A proline on an exposed strand, next to a phenylalanine and a valine, forms a small hydrophobic patch on the cadherin domain of human protocadherin gamma-A7. That patch and the neighboring strand edge are the site for an 87-residue minibinder.

Target sequence: LTEEINVKIMENTAPGVRFPLSEAGDPDVGTNSLQSYQLSPNRHFSLAVQSGDDETKYPELVLERVLDREEERVHHLVLTASDGGDPPRSSTAHIQVTVVDVNDHTPVF

Starting binder sequence: DYYYDSVRTLRIRDYDGRYRDVTLYLDRDGRIVAARIDRGRIYPVRVRRYPDYVNIMFLDDDGYIVYNVYLDRNGNPINMAAYYRRR

All structures here are models, and every effect on binding is a computed estimate that no experiment has checked.

In the starting model, the binder's last strand pairs with the target's edge, with A82, Y84 and R86 making backbone hydrogen bonds to target K8, N6 and E4. Binder M57, I65 and Y83 gather around the proline, target P20, while Y53 and Y70 cover target V17. Farther along, binder R48 and Y50 engage target E60. A script chooses the mutations, all in the binder, and each candidate is compared with the reference, the best design up to that point.

The first candidate, Y83F+Y84P, comes out far behind in the prediction. In the reference, Y83 lies against target V7 and P20 and hydrogen-bonds to the P20 backbone, while Y84 pairs with target N6. Phenylalanine lacks the hydroxyl, and proline has no backbone NH to offer a neighboring strand. Either could matter, but the variant has no reliable placement on the target, and the two effects cannot be separated here.

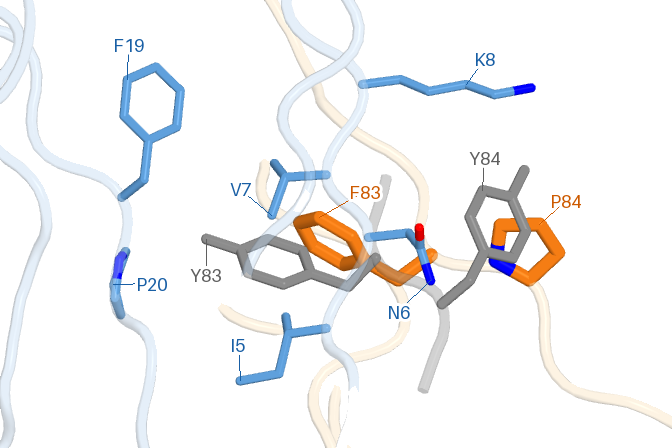
Y83F+Y84P laid onto the earlier pose near target N6, V7 and P20, with old side chains gray, new ones orange and target residues blue. Here and below, any dashes link polar atoms that lie close in one sampled model; a bond that most other predictions lack is treated as absent in the text.

With I65K, predicted affinity decreases. The isoleucine sits in a loop and rests against target P20, and with lysine there the model no longer settles on a trustworthy arrangement. A flexible, charged side chain is probably a poor cover for the nonpolar proline ring.

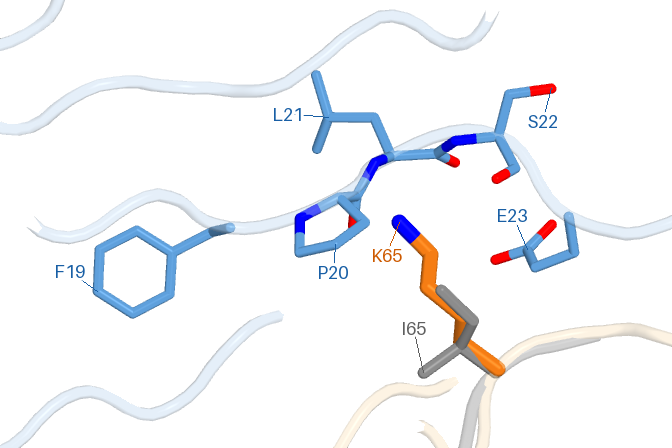
I65K laid onto the earlier pose, beside target F19, P20 and E23.

R48Y+N68Q also falls behind in the prediction. R48, on the fourth strand, contacts target Q50 and Y58 and forms a salt bridge with E60, whereas N68 only grazes target F19 and P20. Tyrosine cannot replace the positive charge, which is one plausible cost, but the variant's placement is uncertain and the longer glutamine may contribute.

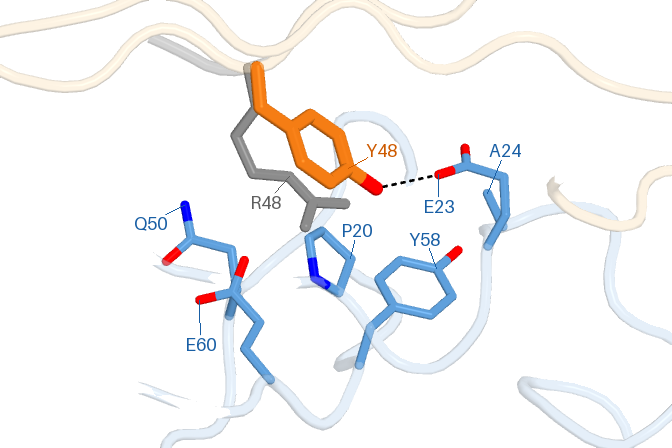
R48Y with target Q50, Y58 and E60.

Predicted affinity increases with Y53L. The tyrosine, on the fifth strand, touches target V17 and hydrogen-bonds to the backbone of target R18. Leucine gives up that bond but lies against both residues, and binder N55 now bonds to the R18 backbone. Elsewhere, binder A81 moves from target F19 to I9, Y70 leaves F19, and R13 loses its bond to target N103. A compact hydrophobic side chain seems to fit here while letting a neighbor satisfy the backbone. Y53L is carried into the reference.

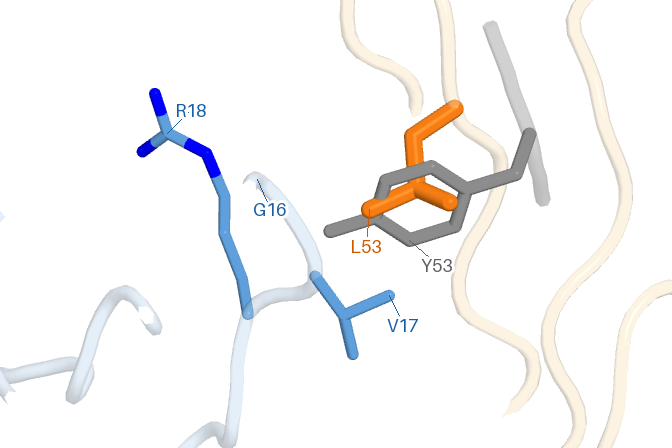
Y53L next to target G16, V17 and R18.

Y84N leaves predicted affinity essentially unchanged. Asparagine loses the ring's contact with target N6 but keeps the backbone hydrogen bond to it, suggesting that the main chain does most of the work at this position. The reference keeps its tyrosine.

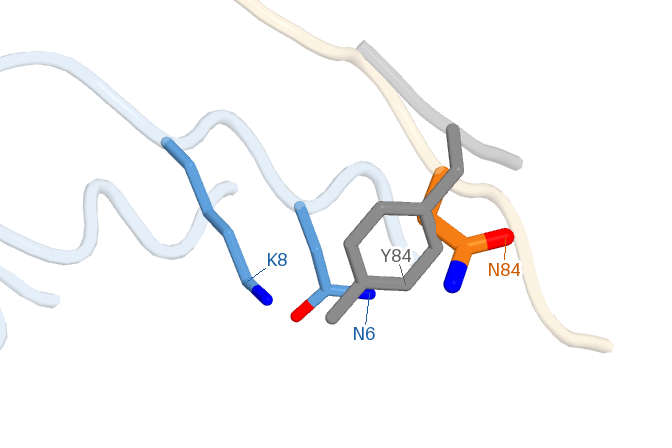
Y84N opposite target N6 and K8.

For I65N+Y70F, predicted affinity decreases sharply. Asparagine at 65 only brushes target P20, where isoleucine sat firmly. On the sixth strand, F70 keeps target V17 and trades R18 for F19, but cannot make the tyrosine's hydrogen bond to the R18 backbone, and the bond from N55 goes too. The weakened proline cover echoes I65K, though either mutation could be responsible.

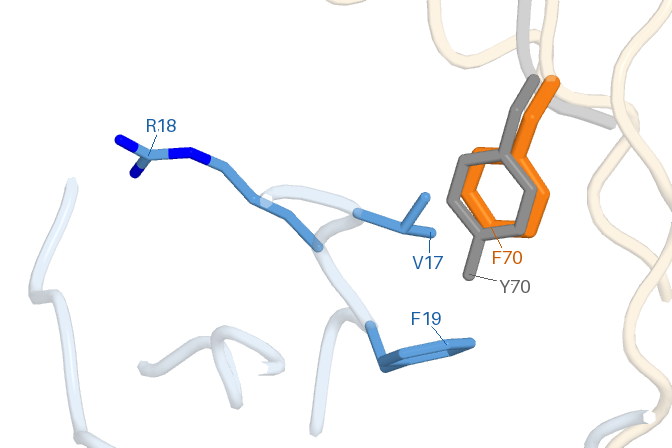
Y70F among target V17, R18 and F19.

Y15N puts the design far behind in the prediction. Y15 reaches from a loop to lie against target K8, and without it the binder cannot be placed with confidence. An aromatic ring makes a good surface for the hydrocarbon stem of a lysine, and asparagine is probably too short and polar to substitute.

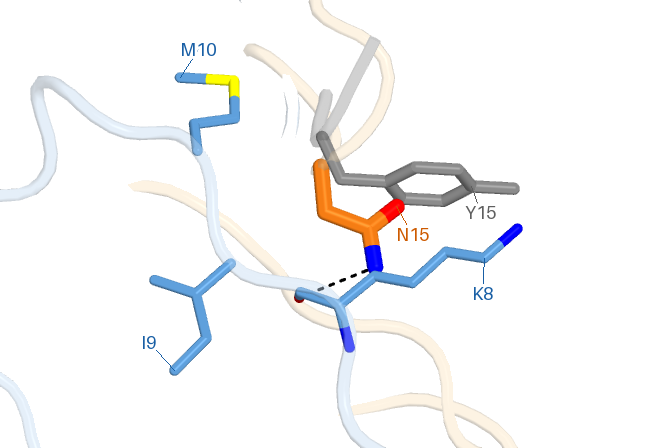
Y15N near target K8, I9 and M10.

L53R+R85A brings a large decrease in predicted affinity. Arginine at 53 gains a salt bridge with target E60, but gives up V17 and sets its charge close to that of target R18. Alanine at 85 loses the salt bridge to target E3 and makes a backbone bond with N6 as the binder shifts position. The N55 hydrogen bond and the A81 contact with target I9 also disappear. Charge repulsion and the lost E3 pairing are both reasonable suspects.

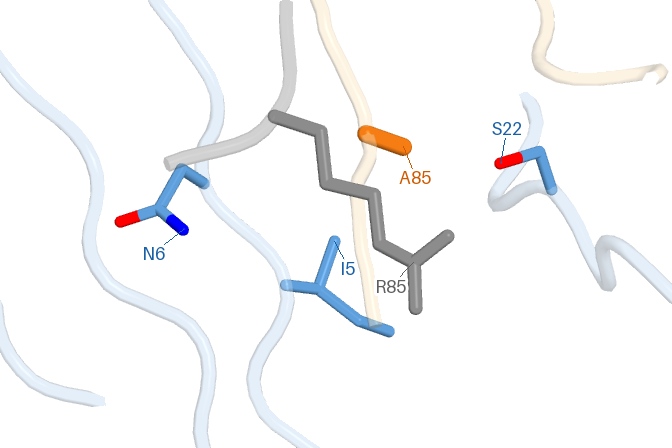
R85A, with the old binder laid onto the new pose, near target I5, N6 and S22.

The prediction for Y64F is about level with the reference. This loop tyrosine only skims target E3 and S22, and phenylalanine makes no consistent contact, so there seems little to lose with the hydroxyl. A salt bridge appears between binder R46 and target E23 without evident benefit, and the mutation is not kept.

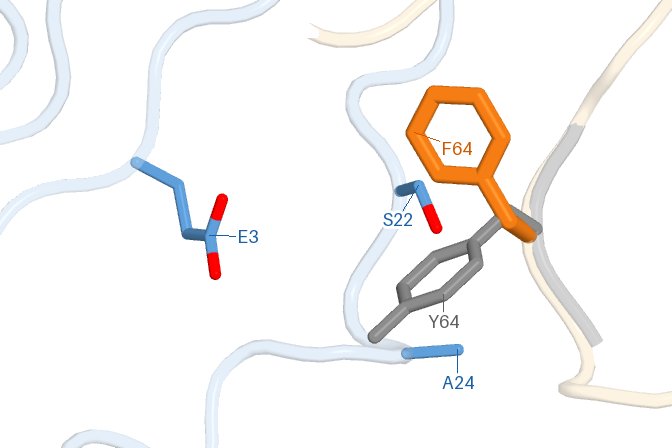
Y64F with target E3, S22 and A24.

On its own, Y83F decreases predicted affinity. The ring still meets target V7, but it now touches F19 in place of P20, and the hydrogen bond to the P20 backbone is gone, as is that of N55 to target R18. The hydroxyl probably both satisfies the backbone and holds the ring over the proline. The larger loss in the first candidate hints that proline at 84 adds a cost of its own.

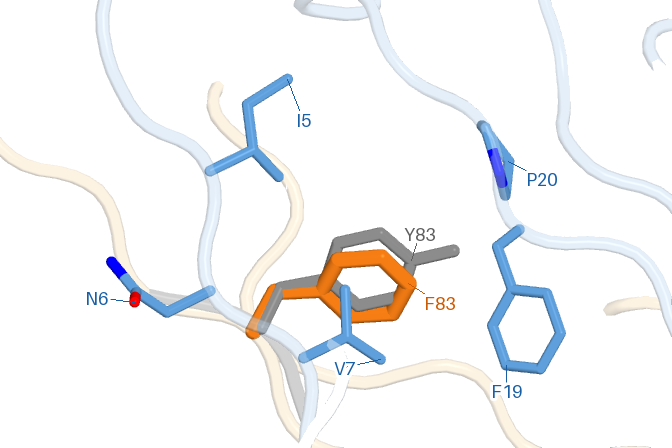
Y83F beside target V7, F19 and P20.

R48P+A81F comes out behind in the prediction. Proline at 48 touches target Y58 but loses Q50 and the E60 salt bridge, and the bulky F81 meets target V7 and F19 where alanine touched I9. The binder shifts, so that R46 and R49 find target D54 and D53, while Y15 leaves target K8 and Y50 leaves R18 and E60. Either a proline within a strand or the added bulk could drive this rearrangement, and the new contacts apparently do not repay the old.

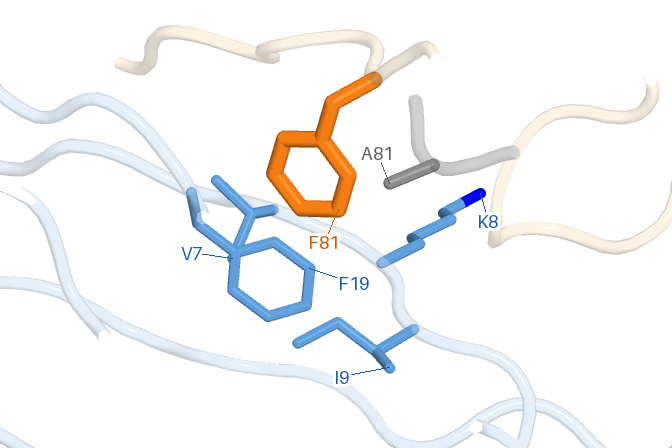
A81F among target V7, I9 and F19.

Y84H makes no appreciable difference to predicted affinity. Like asparagine, histidine preserves the backbone bond to target N6 without the tyrosine's side-chain contact, and it is not adopted.

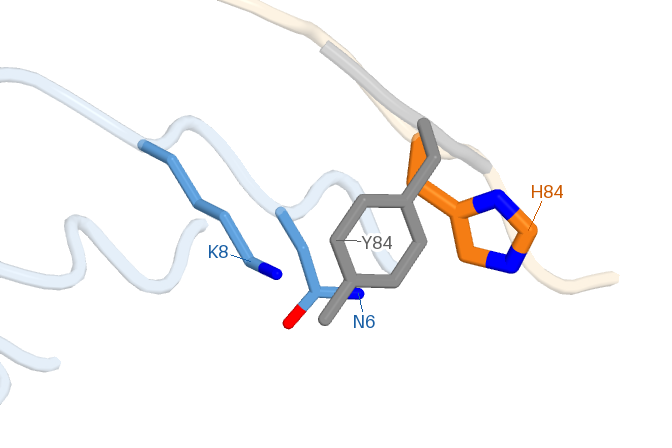
Y84H across from target N6 and K8.

With Y84I, predicted affinity again holds steady. The strand pairing survives, isoleucine leans toward target K8, and Y83 picks up target I5. The N55 hydrogen bond is lost with no net penalty, a caution against reading too much into that bond elsewhere. The reference stays as it is.

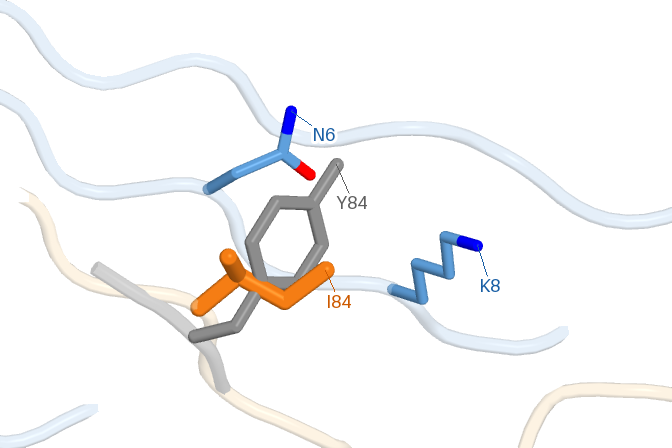
Y84I alongside target N6 and K8.

Predicted affinity decreases for M80L+R85H. Position 80 hardly participates, with methionine grazing target I9 and leucine making no lasting contact. Histidine at 85 touches target T2 and I5 but gives up the salt bridge to E3. Binder Y70 also loses its bond to the target R18 backbone, and A81 leaves I9. The missing charge is an appealing explanation, although neither candidate that removes R85 changes it alone.

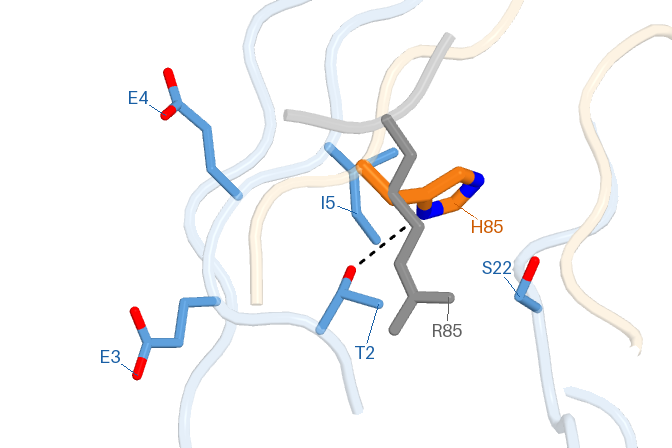
R85H near target T2, E3 and I5.

R18L+A81G lands far behind in the prediction. The binder's own R18, on its second strand, has no regular contact with the target, whereas A81 touches target I9. The variant gives no dependable model of the complex. Glycine removes a methyl group and may loosen the pairing strand, but an effect of R18L on the binder's fold is also possible.

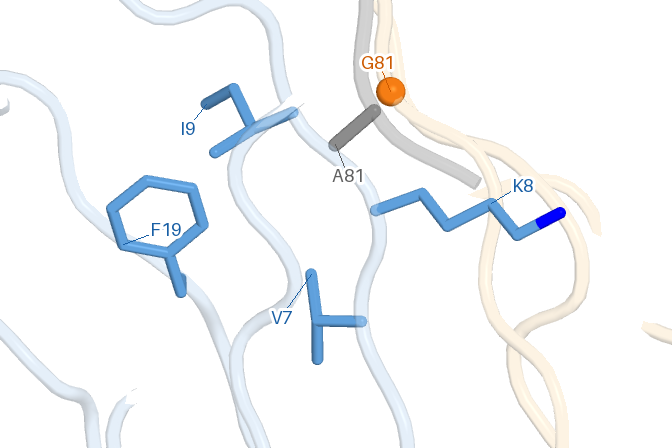
A81G laid onto the earlier pose, with target V7, I9 and F19.

I12V+Y84F comes out ahead in the prediction. Neither isoleucine nor valine at 12, on the first strand, makes a persistent target contact. F84 keeps the backbone bond and side-chain contact with target N6 and adds K8, while binder Y15 gains target I9 and N79 gains M10. The phenyl ring may suit the lysine's stem, but I84 also reached K8 without a gain, and V12 could act indirectly. Both mutations enter the reference, with the credit undivided.

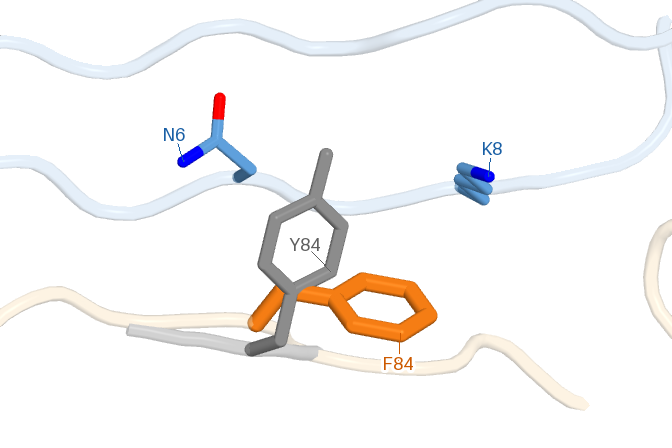
Y84F with target N6 and K8.

Y83Q lowers predicted affinity. Glutamine keeps the contact with target V7 and even the hydrogen bond to the P20 backbone, but it no longer lies against the proline. Binder N55 and N68 lose their bonds to the target R18 backbone, and Y15 leaves target V100. Taken with Y83F, this suggests that the position needs both an aromatic ring and a hydrogen-bond donor, which tyrosine combines.

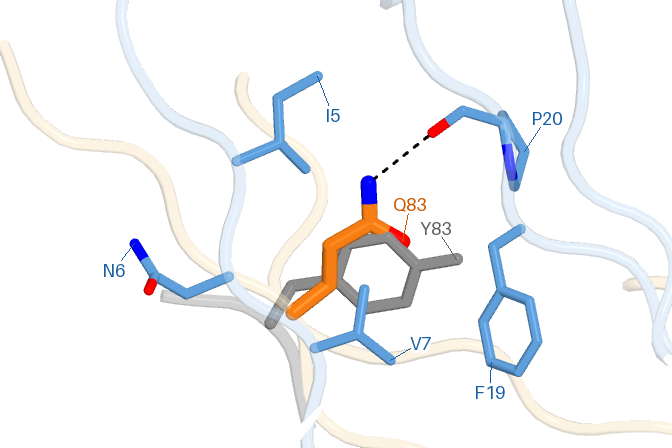
Y83Q beside target V7, F19 and P20.

With M57A+R86N, predicted affinity decreases steeply. Alanine is too short to reach target P20 as methionine did from the fifth strand. Asparagine at 86 retains the backbone pairing with target E4 but loses the side-chain contact and salt bridge. Binder N68 moves onto P20, evidently without making up the difference, and N55 and N79 lose hydrogen bonds. A hydrophobic contact and a charge pair go together here, so their shares are unknown.

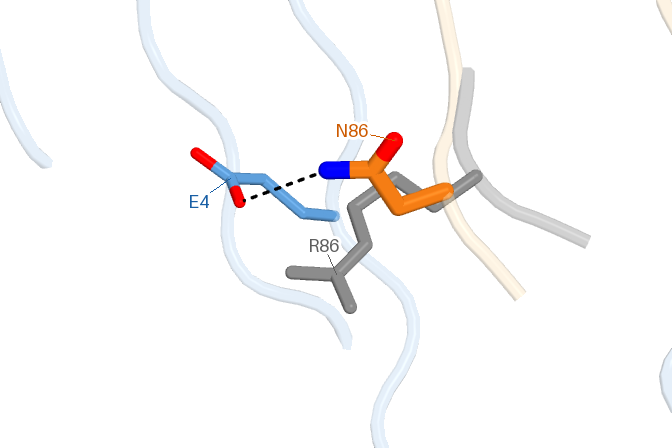
R86N opposite target E4.

N79G increases predicted affinity. The asparagine, on the last strand, touches target M10 and hydrogen-bonds to T13, and glycine does neither. Binder Y70 and A81 move onto target F19 and N68 onto P20, while Y70 lets go of target R18 and A81 leaves I9. Glycine's flexibility may let the sheet settle over the hydrophobic patch, but similar shifts occur in losing candidates, so the contacts do not fully explain the gain. The mutation joins the reference.

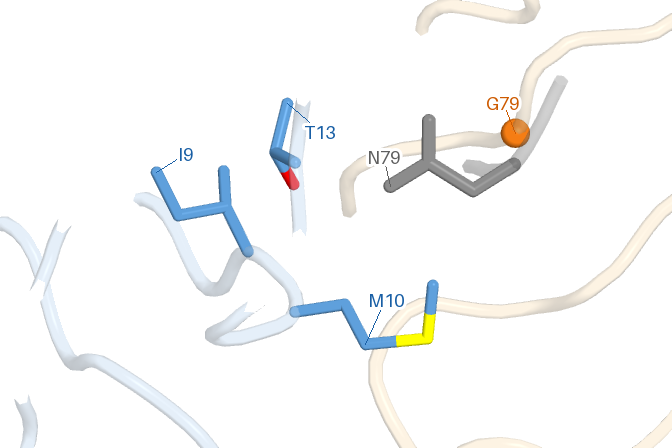
N79G near target I9, M10 and T13.

The best design overall therefore carries I12V+Y53L+N79G+Y84F. It comes out far ahead of the start in the prediction, with a confidently modeled interface.

Final binder sequence: DYYYDSVRTLRVRDYDGRYRDVTLYLDRDGRIVAARIDRGRIYPVRVRRYPDLVNIMFLDDDGYIVYNVYLDRNGNPIGMAAYFRRR

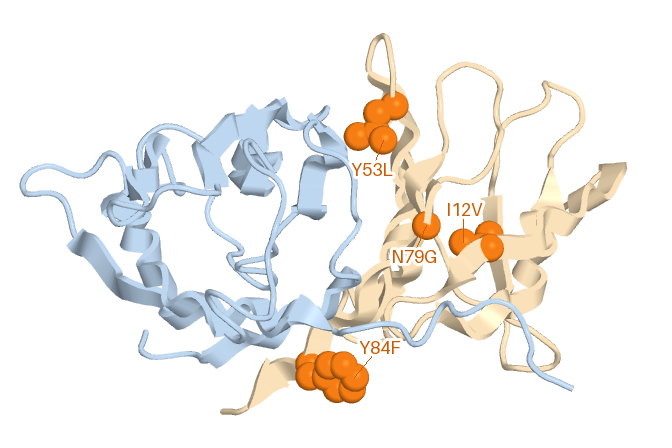
The final complex, with the target pale blue, the binder pale orange and the side chains that differ from the start as orange spheres.

For this target, the predictions favor a binder that pairs a strand with target E4, N6 and K8 and covers the V17, F19 and P20 patch. The clearest side-chain preferences are tyrosine at binder position 83, with its ring and hydroxyl both on P20, a hydrophobic residue such as isoleucine at 65, and a broad side chain such as tyrosine at 15 against target K8. Leucine is favored at 53 and glycine at 79. Position 84 accepts varied side chains provided the backbone pairing survives, and 64 can spare its hydroxyl.

On the weaker evidence of paired mutations, the predictions also favor keeping M57 on the proline, Y70 over V17, alanine at 81, and arginines at 48, 85 and 86 on the side of the acidic target residues E60, E3 and E4. They argue against charged or small polar replacements in the cover over P20, a positive charge at 53 beside target R18, and proline within the contacting strands.